# Side-chain replacements in a minibinder against a cyclophilin-like protein

The target is a cyclophilin-like domain-containing protein from Actinomycetes.

Target sequence: MSATRVRLSTPDAEIVVRTADNPTSRDFVAKLPLTLTFEDFAGKEKISHLPERLTTGGSPGSVTRNGALIYYKPCSHLGFYYNADGGHDDDVITIGDIESGMRQLDHLEQGPVTVEVIE

Starting binder sequence: DDDKDFKNFLKALADYRKLRAKLKEIAKNEPDKEKAKKQVEALIDDFKKKHPKDYAYFKPQFEYFIEKEILER

Predicted structure:
């Protein structure tokens, strides 16, 4: 059975993410819908700083990879990697992976992004 | 503790956003790349002194800005 799917949308973009199964990804889904703003992080990822931290106990770190949606614990940032270096980081929790819309990541910076569950 | 560290991070993030706006103005208004770089580095150093524990998180953003918005403009 498929994991929960999440849509990130603007008037010009639609990105669909298949969520991972960990306590952090489930907490993220439970807090949807959200409106988020994204910015570039050093040419490596598109990020949004969440004002409230997600629960992280029991969620493993990960090897960074392009197309991953991640949560960075120390700074409460949600991020899409598009230029990952492949290193492992105990503080980077996988929230999910892009199923569609990878080429539209730059559009997320253009205005508010609606984030919602679509199953 | 973790709540105190996160509250301190949020203060650094707010200051970072104000600083980033100032850095963009320097890049726009100072055509001499070396002079712009020195002005930017001075302001970044002030940020580092004010937020020494959180600086490492922002450092890649500052390095990327200097590379792309000052040197490669």
């Amino acid at each position: 059975m498929s994991a929960t799917r999440v849509r990130l949308s603007t008037p010009d973009a639609e990105i669909v993410v298949r969520t991972a199964d960990n306590p952090t990804s489930r907490d993220f889904v439970a807090k949807l819908p959200l409106t988020l703003t994204f910015e570039d992080f050093a040419g490596k990822e598109k990020i949004s700083h969440l004002p409230e931290r997600l629960t992280t106990g029991g969620s493993p770190g990960s090897v960074t990879r392009n197309g991953a949606l991640i949560y960075y614990k120390p700074c409460s940032h949600l991020g899409f990697y598009y230029n990952a270096d492949g290193g492992h980081d105990d503080d980077v929790i996988t929230i999910g992976d892009i199923e569609s819309g990878m080429r539209q990541l730059d559009h997320l910076e253009q205005g508010p992004v609606t984030v919602e569950v679509i199953e | 503790d973790d709540d105190k560290d996160f509250k301190n991070f949020l203060k650094a993030l707010a200051d970072y956003r104000k600083l980033r706006a100032k850095l963009k103005e320097i890049a726009k208004n100072e055509p001499d790349k070396e002079k712009a770089k020195k002005q930017v580095e001075a302001l970044i150093d002030d940020f580092k002194k004010k937020h020494p524990k959180d600086y490492a998180y922002f450092k890649p953003q500052f390095e990327y800005f200097i590379e792309k918005e000052i040197l490669e403009r």

All structures and outcomes here are computed rather than measured, and real binding may differ.

## K18E and Q61E

Binder K18, in helix 1, has no lasting contact with the target. Q61, in helix 3, hydrogen-bonds to the backbone of target D40 and A42 and rests against F41. With both replaced by glutamate, predicted affinity falls sharply. No reliable binding arrangement emerges, so contacts cannot show which replacement is responsible. The starting sequence remains the working design.

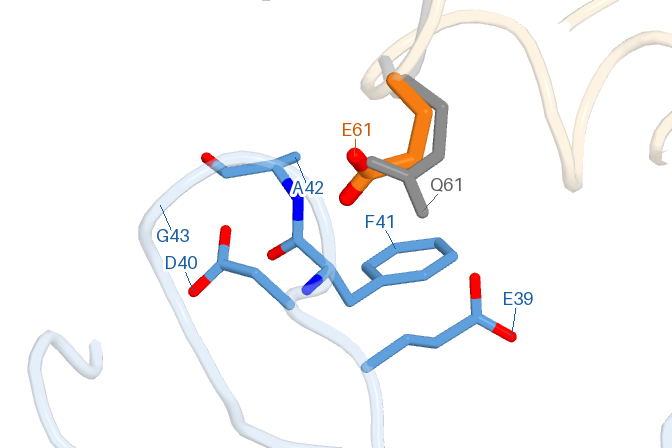
Q61E is overlaid on the earlier pose, with the old side chain gray, the new one orange and target residues E39 to G43 blue. Throughout, dashed lines are the polar contacts of just the one model drawn; the discussion ignores those that don't recur across predictions.

## D2S and Y64W

Binder D2, at the start of helix 1, makes a backbone hydrogen bond to target R53, while Y64 in helix 3 lies against the target loop residues A42 and G43. Serine and tryptophan here are computed to be strongly unfavorable, and the binder's placement becomes uncertain. Tryptophan may be too bulky for this loop, although its effect is not isolated.

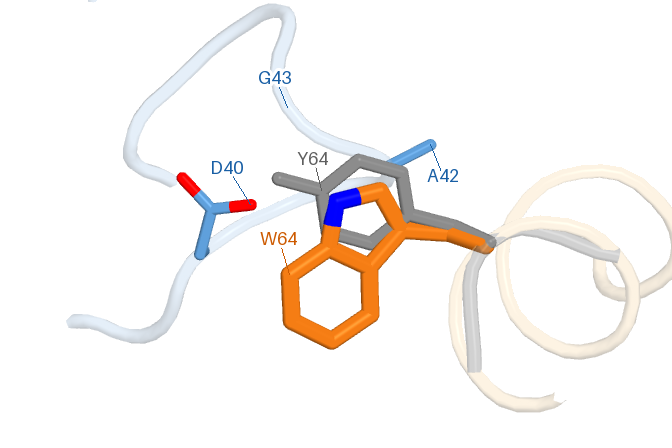
Y64W is superimposed on the earlier pose beside target D40, A42 and G43.

## D2P and Q61R

This candidate puts proline at binder D2, which bonds to target R53, and arginine at Q61, which bonds to the target backbone. The pair is predicted to destabilize the complex greatly, leaving no dependable pose. Proline restricts the backbone, and arginine may be too long for the space glutamine occupies.

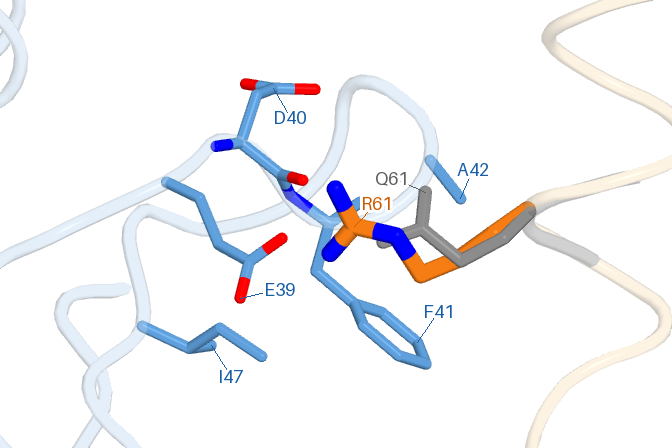
Q61R is laid onto the earlier pose among target E39, D40, F41, A42 and I47.

## D2S and D3G

Binder D2 and D3 both engage target R53, the latter through a salt bridge. Changing them to serine and glycine is predicted to be very harmful, and the binder cannot be placed with confidence. Removing two negative charges near the arginine is a plausible cause, and glycine may also loosen the start of the helix.

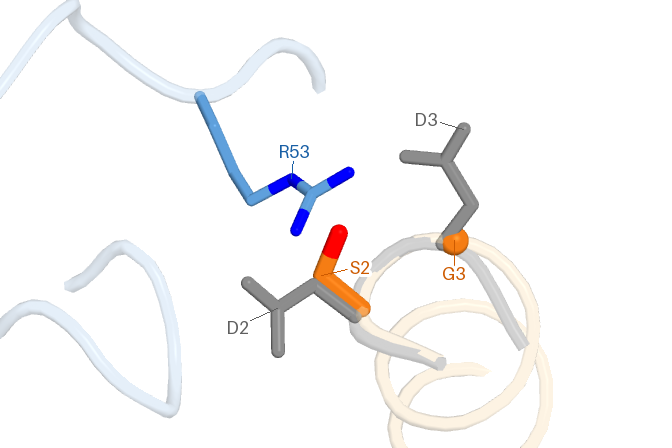
D2S and D3G are overlaid on the earlier pose next to target R53.

## Y57W and Q61M

Binder Y57, in helix 3, nestles among target F41, H49, Y72, C75 and H77 and hydrogen-bonds to both histidines. It becomes tryptophan, while binder Q61, beside target F41, becomes methionine. Predicted affinity falls steeply, with no trustworthy pose. The candidate lacks both the tyrosine hydroxyl and the glutamine amide, so lost hydrogen bonds may contribute, as may crowding by the larger ring.

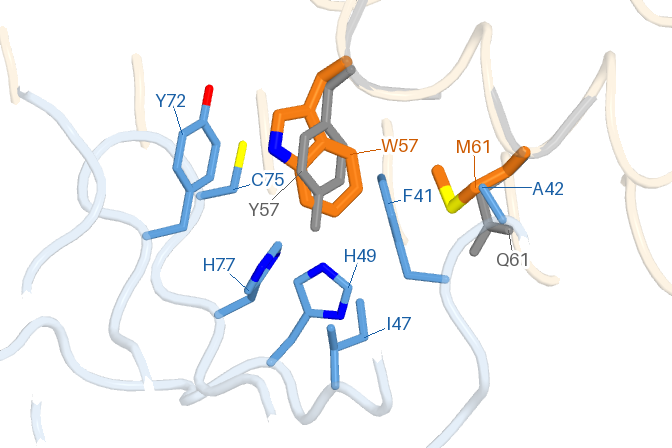
Y57W and Q61M are superimposed on the earlier pose near target F41, A42, H49, Y72, C75 and H77.

## D2Y and Q61L

Tyrosine replaces binder D2, next to target R53, and leucine replaces Q61, which bonds to target D40 and A42. The result is computed to be highly unfavorable, and the binding geometry is unresolved. Leucine's side chain cannot form hydrogen bonds and may leave the target backbone without a partner, though the charge lost at position 2 could also matter.

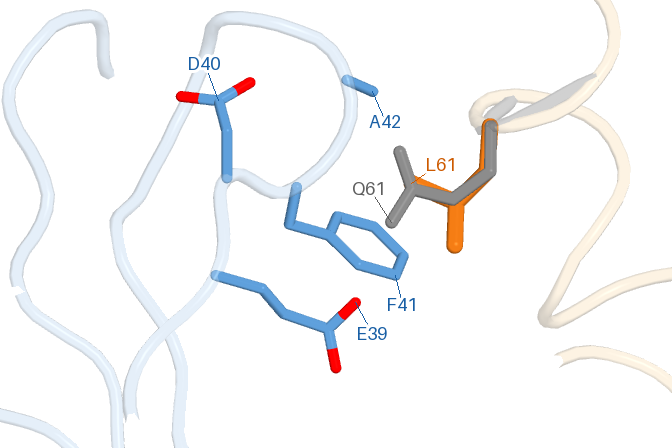
Q61L is laid onto the earlier pose beside target E39 to A42.

## F6D and Y57Q

Binder F6, in helix 1, leans on target R53 and S76, and Y57 fills the site between target H49 and H77. Replacing them with aspartate and glutamine is predicted to destabilize the complex severely. No convincing pose remains, probably because smaller polar side chains cannot cover the surface that the two aromatic rings bury.

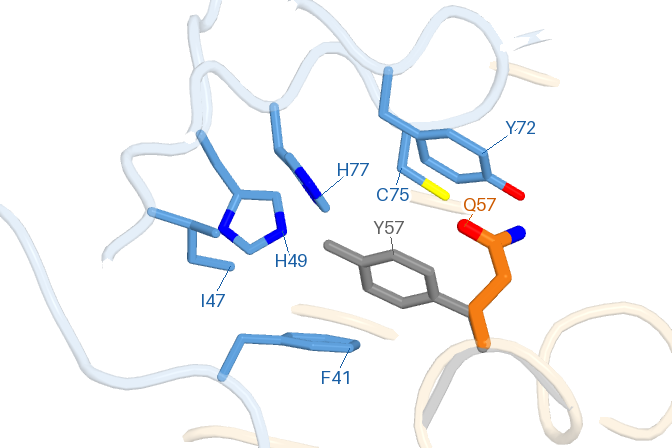
Y57Q is overlaid on the earlier pose among target F41, I47, H49, Y72, C75 and H77.

## D3E and F58Y

Glutamate lengthens binder D3, the salt-bridge partner of target R53, and tyrosine adds a hydroxyl to F58, a helix 3 residue with no consistent target contact. Predicted affinity falls a long way, and the binder has no clear placement. The salt bridge may be sensitive to length, or the hydroxyl may disturb local packing. Chemically similar residues are not always interchangeable.

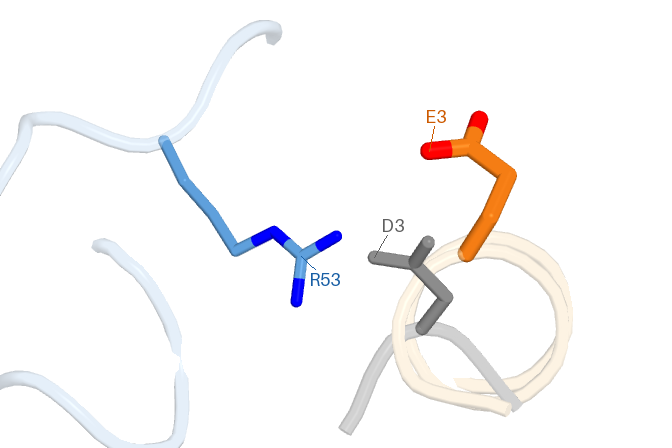
D3E is shown with target R53.

## D2W and Y64L

Binder D2, bonded to target R53, becomes tryptophan, and Y64, which covers target A42 and G43, becomes leucine. The combination is predicted to be very harmful and gives no reliable pose. A branched side chain may cover this loop less well than a flat ring, but the tryptophan could equally be responsible. The working design is still the starting sequence.

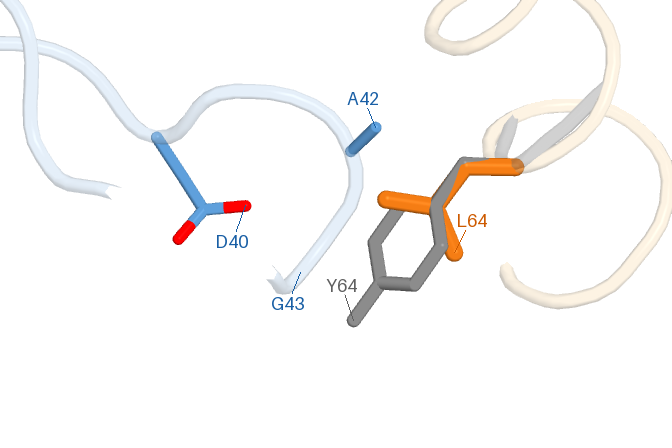
Y64L is superimposed on the earlier pose near target D40, A42 and G43.

## L23R and K48Y

Neither binder L23, in helix 1, nor K48, in helix 2, holds a contact with the target. Replacing them with arginine and tyrosine is predicted to stabilize the complex, and this candidate becomes the working design.

The new side chains make no lasting target contact either, but the interface shifts. Binder Y16 and R20 now rest against target E39, and Y16 hydrogen-bonds to it. Binder R17 loses its salt bridge to E39, and D2 its bond to target R53. The benefit is presumably indirect, perhaps through altered helix packing, and cannot be assigned to either replacement alone.

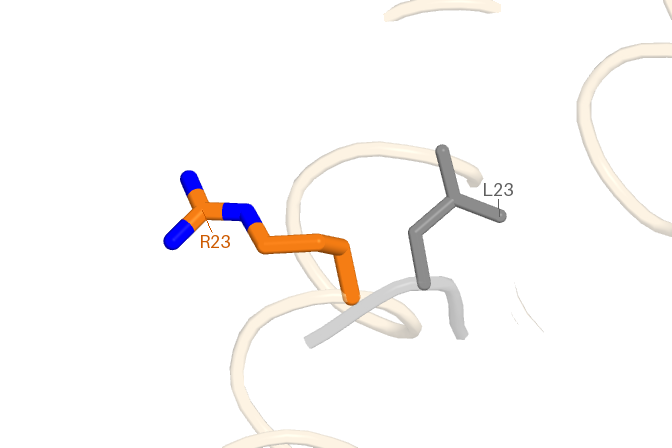
L23R is shown with no target residue near enough to be drawn.

## D2E and L13T

Binder D2 now only grazes target R53, while L13 in helix 1 sits against target H49. Glutamate and threonine at these positions are computed to be strongly unfavorable, leaving the pose undetermined. Threonine is shorter, more polar and less suited to a helix than leucine, so it may cover the histidine poorly.

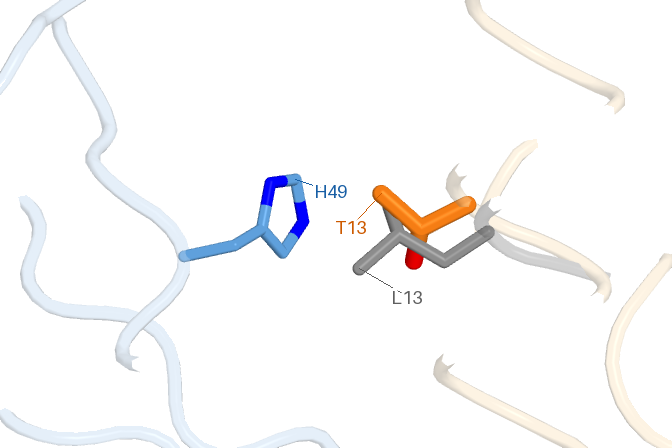
L13T is shown beside target H49.

## F6L and L13F

This candidate swaps two binder residues: F6, against target R53 and S76, and L13, against target H49. Predicted affinity falls sharply, and no credible pose is found. Because the composition is unchanged, shape probably matters more than overall hydrophobicity. Position 6 may need a ring, or position 13 may lack room for one.

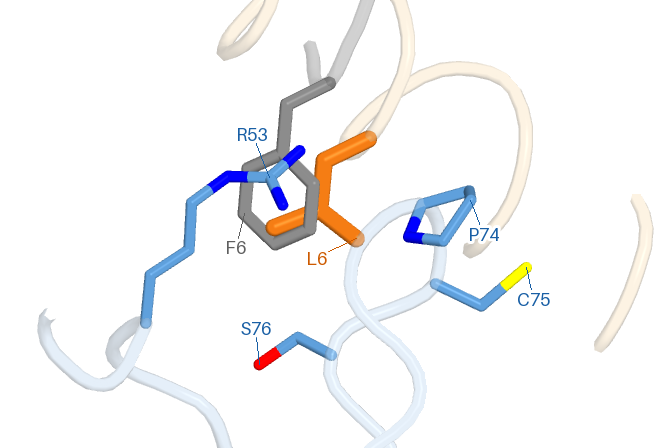
F6L is shown with target R53, P74, C75 and S76.

## D3E and Q61I

Binder D3 pairs with target R53. In the working design, Q61 hydrogen-bonds to target E39 as well as to the backbone of D40 and A42, and it touches F41. Glutamate and isoleucine here are predicted to destabilize the complex greatly, with no dependable placement. Isoleucine cannot supply those side-chain bonds, but D3E is also suspect, having now appeared in two large predicted losses.

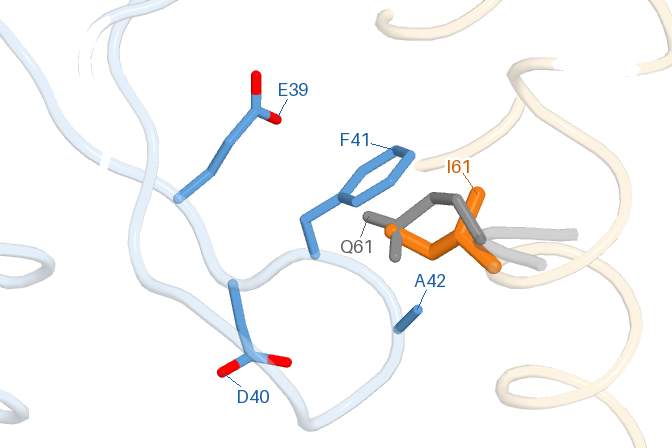
Q61I is shown alongside target E39 to A42.

## F6W and Y64H

Tryptophan replaces binder F6, which contacts target R53 and S76. Histidine replaces Y64, which currently lies on target D40, A42 and G43 and hydrogen-bonds to D40. The pair is predicted to be harmless but offers no clear gain, so it is not carried forward.

Binder W6 keeps the old contacts and adds target C75, whereas H64 touches only target A42. A gain at one site may offset a loss at the other, or both effects may be small.

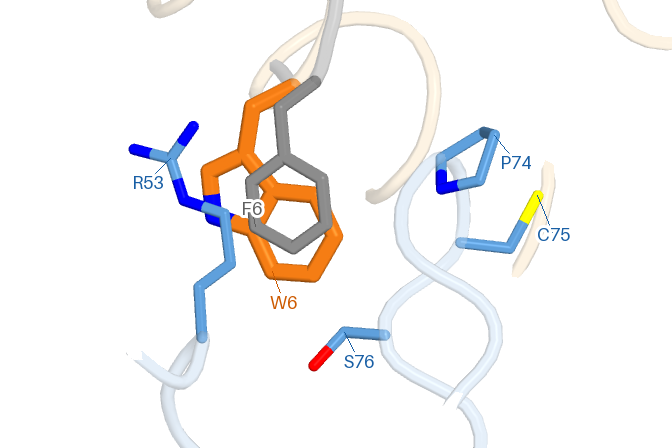
F6W is shown among target R53, P74, C75 and S76.

## D54W and Q61E

Binder D54, in helix 3, has no regular target partner, while Q61 engages the target stretch from E39 to A42. With tryptophan at 54 and glutamate at 61, predicted affinity rises, and both replacements enter the working design.

W54 settles against target C75. E61 touches target F41 and A42 and keeps the hydrogen bond to the A42 backbone, despite sitting near the like charge of D40. Binder F58 now reaches target F41 and D2 regains its bond to target R53, while Y16 and R20 lose their packing against target E39, and Y16 its hydrogen bond.

Q61E was also part of a large predicted loss alongside K18E, so its context seems to matter. Added nonpolar contact may outweigh the repulsion here, and removing D54 balances the new charge, but neither replacement is tested alone.

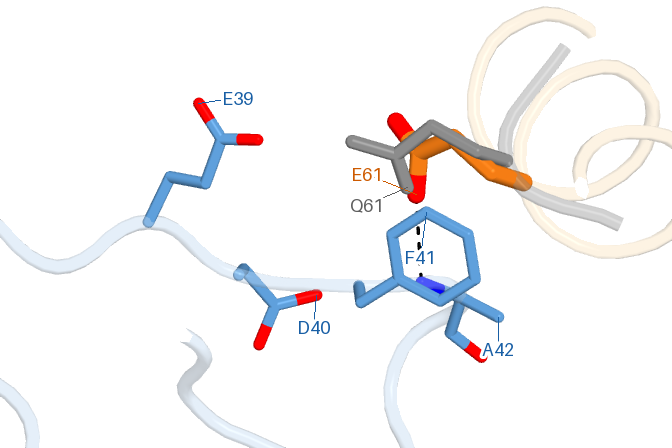
Q61E is shown with target E39, D40, F41 and A42.

## R17K and K24N

In the working design, binder R17 again forms a salt bridge with target E39, while K24, further along helix 1, has no stable target contact. Lysine and asparagine at these positions leave predicted affinity essentially unchanged, and the working design is retained. K17 does not maintain the bridge, which suggests that it is dispensable, perhaps because binder R20 can also pair with E39.

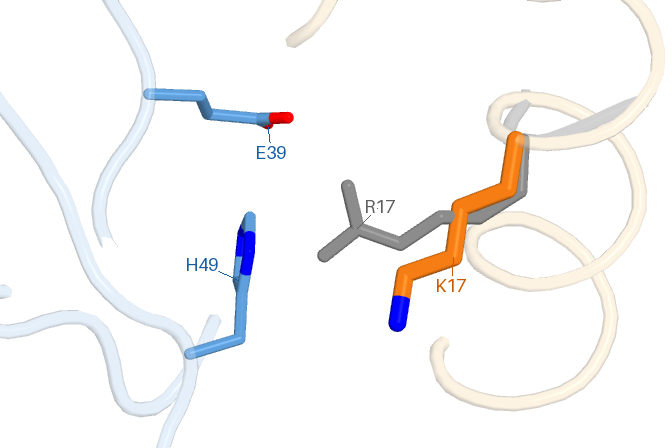
R17K is shown near target E39 and H49.

## D2P and D3W

Proline and tryptophan replace the two binder aspartates that hold target R53 through a backbone hydrogen bond and a salt bridge. The change is computed to be highly unfavorable, and the pose becomes uncertain. As with D2S and D3G, the loss of negative charge beside the arginine is a likely contributor.

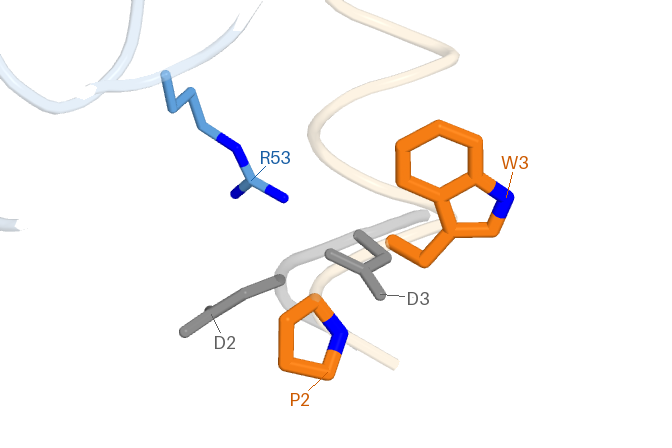
D2P and D3W are laid onto the earlier pose beside target R53.

## F9M and Y57I

Binder F9, in helix 1, contacts target H49 and C75. Y57 lies against target F41, Y72, C75 and H77 and bonds to both histidines. Replacing them with methionine and isoleucine is predicted to be very harmful, and the candidate is set aside.

M9 touches target C75 and S76, while I57 reaches only C75 and makes neither histidine bond. Binder R20 gains contacts with target E39 and the D40 backbone, but binder D3, F6 and W54 lose target R53, S76 and C75, respectively. Such widespread changes suggest that one or both original rings help seat the whole binder.

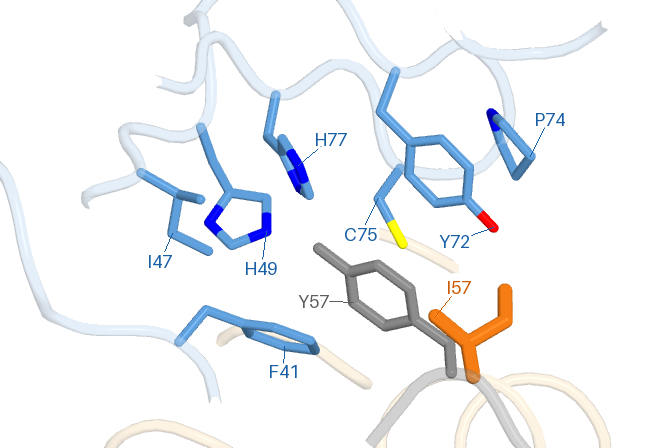
Y57I is shown among target F41, I47, H49, Y72, P74, C75 and H77.

## The design with L23R, K48Y, D54W and Q61E

The best design overall carries these four replacements and is computed to be far more favorable than the start.

Final binder sequence: DDDKDFKNFLKALADYRKLRAKRKEIAKNEPDKEKAKKQVEALIDDFYKKHPKWYAYFKPEFEYFIEKEILER

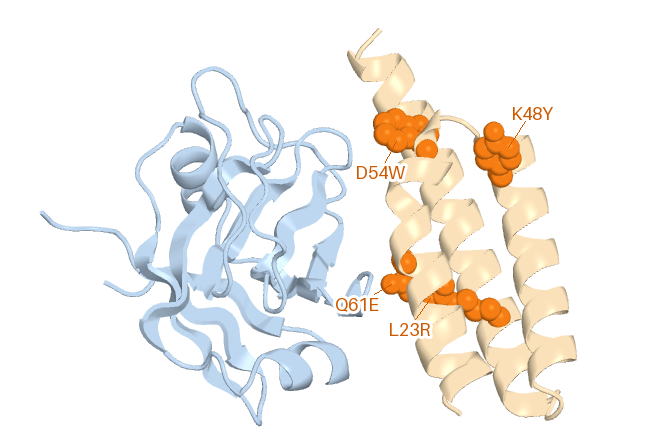
The final complex is shown with the target pale blue, the binder pale orange and the side chains that differ from the start as orange spheres.

## What this target wants from a binder

The predictions favor an aromatic center presented by binder helices 1 and 3. Y57 supplies a ring for target F41, Y72 and C75 and a hydroxyl for H49 and H77. Around it, binder F9, L13, W54 and F58 provide nonpolar cover for target H49, C75 and F41.

On one flank, the predictions favor aspartates at binder positions 2 and 3 and an aromatic ring at 6, all facing target R53. On the other, they favor a ring at binder position 64 and glutamine or, in a suitable context, glutamate at 61 to bond to the target backbone. Binder R17 and R20 pair with target E39, although R17 appears replaceable. Positions outside the interface also count, as the combination of R23 and Y48 suggests.

Because every candidate changes two residues, rules for single positions remain inferences. With that limit, the predictions argue against removing the acids near target R53, replacing binder Y57 or L13, giving up the rings at 6 or 64, enlarging 64 to tryptophan, or putting arginine or a nonpolar side chain at 61.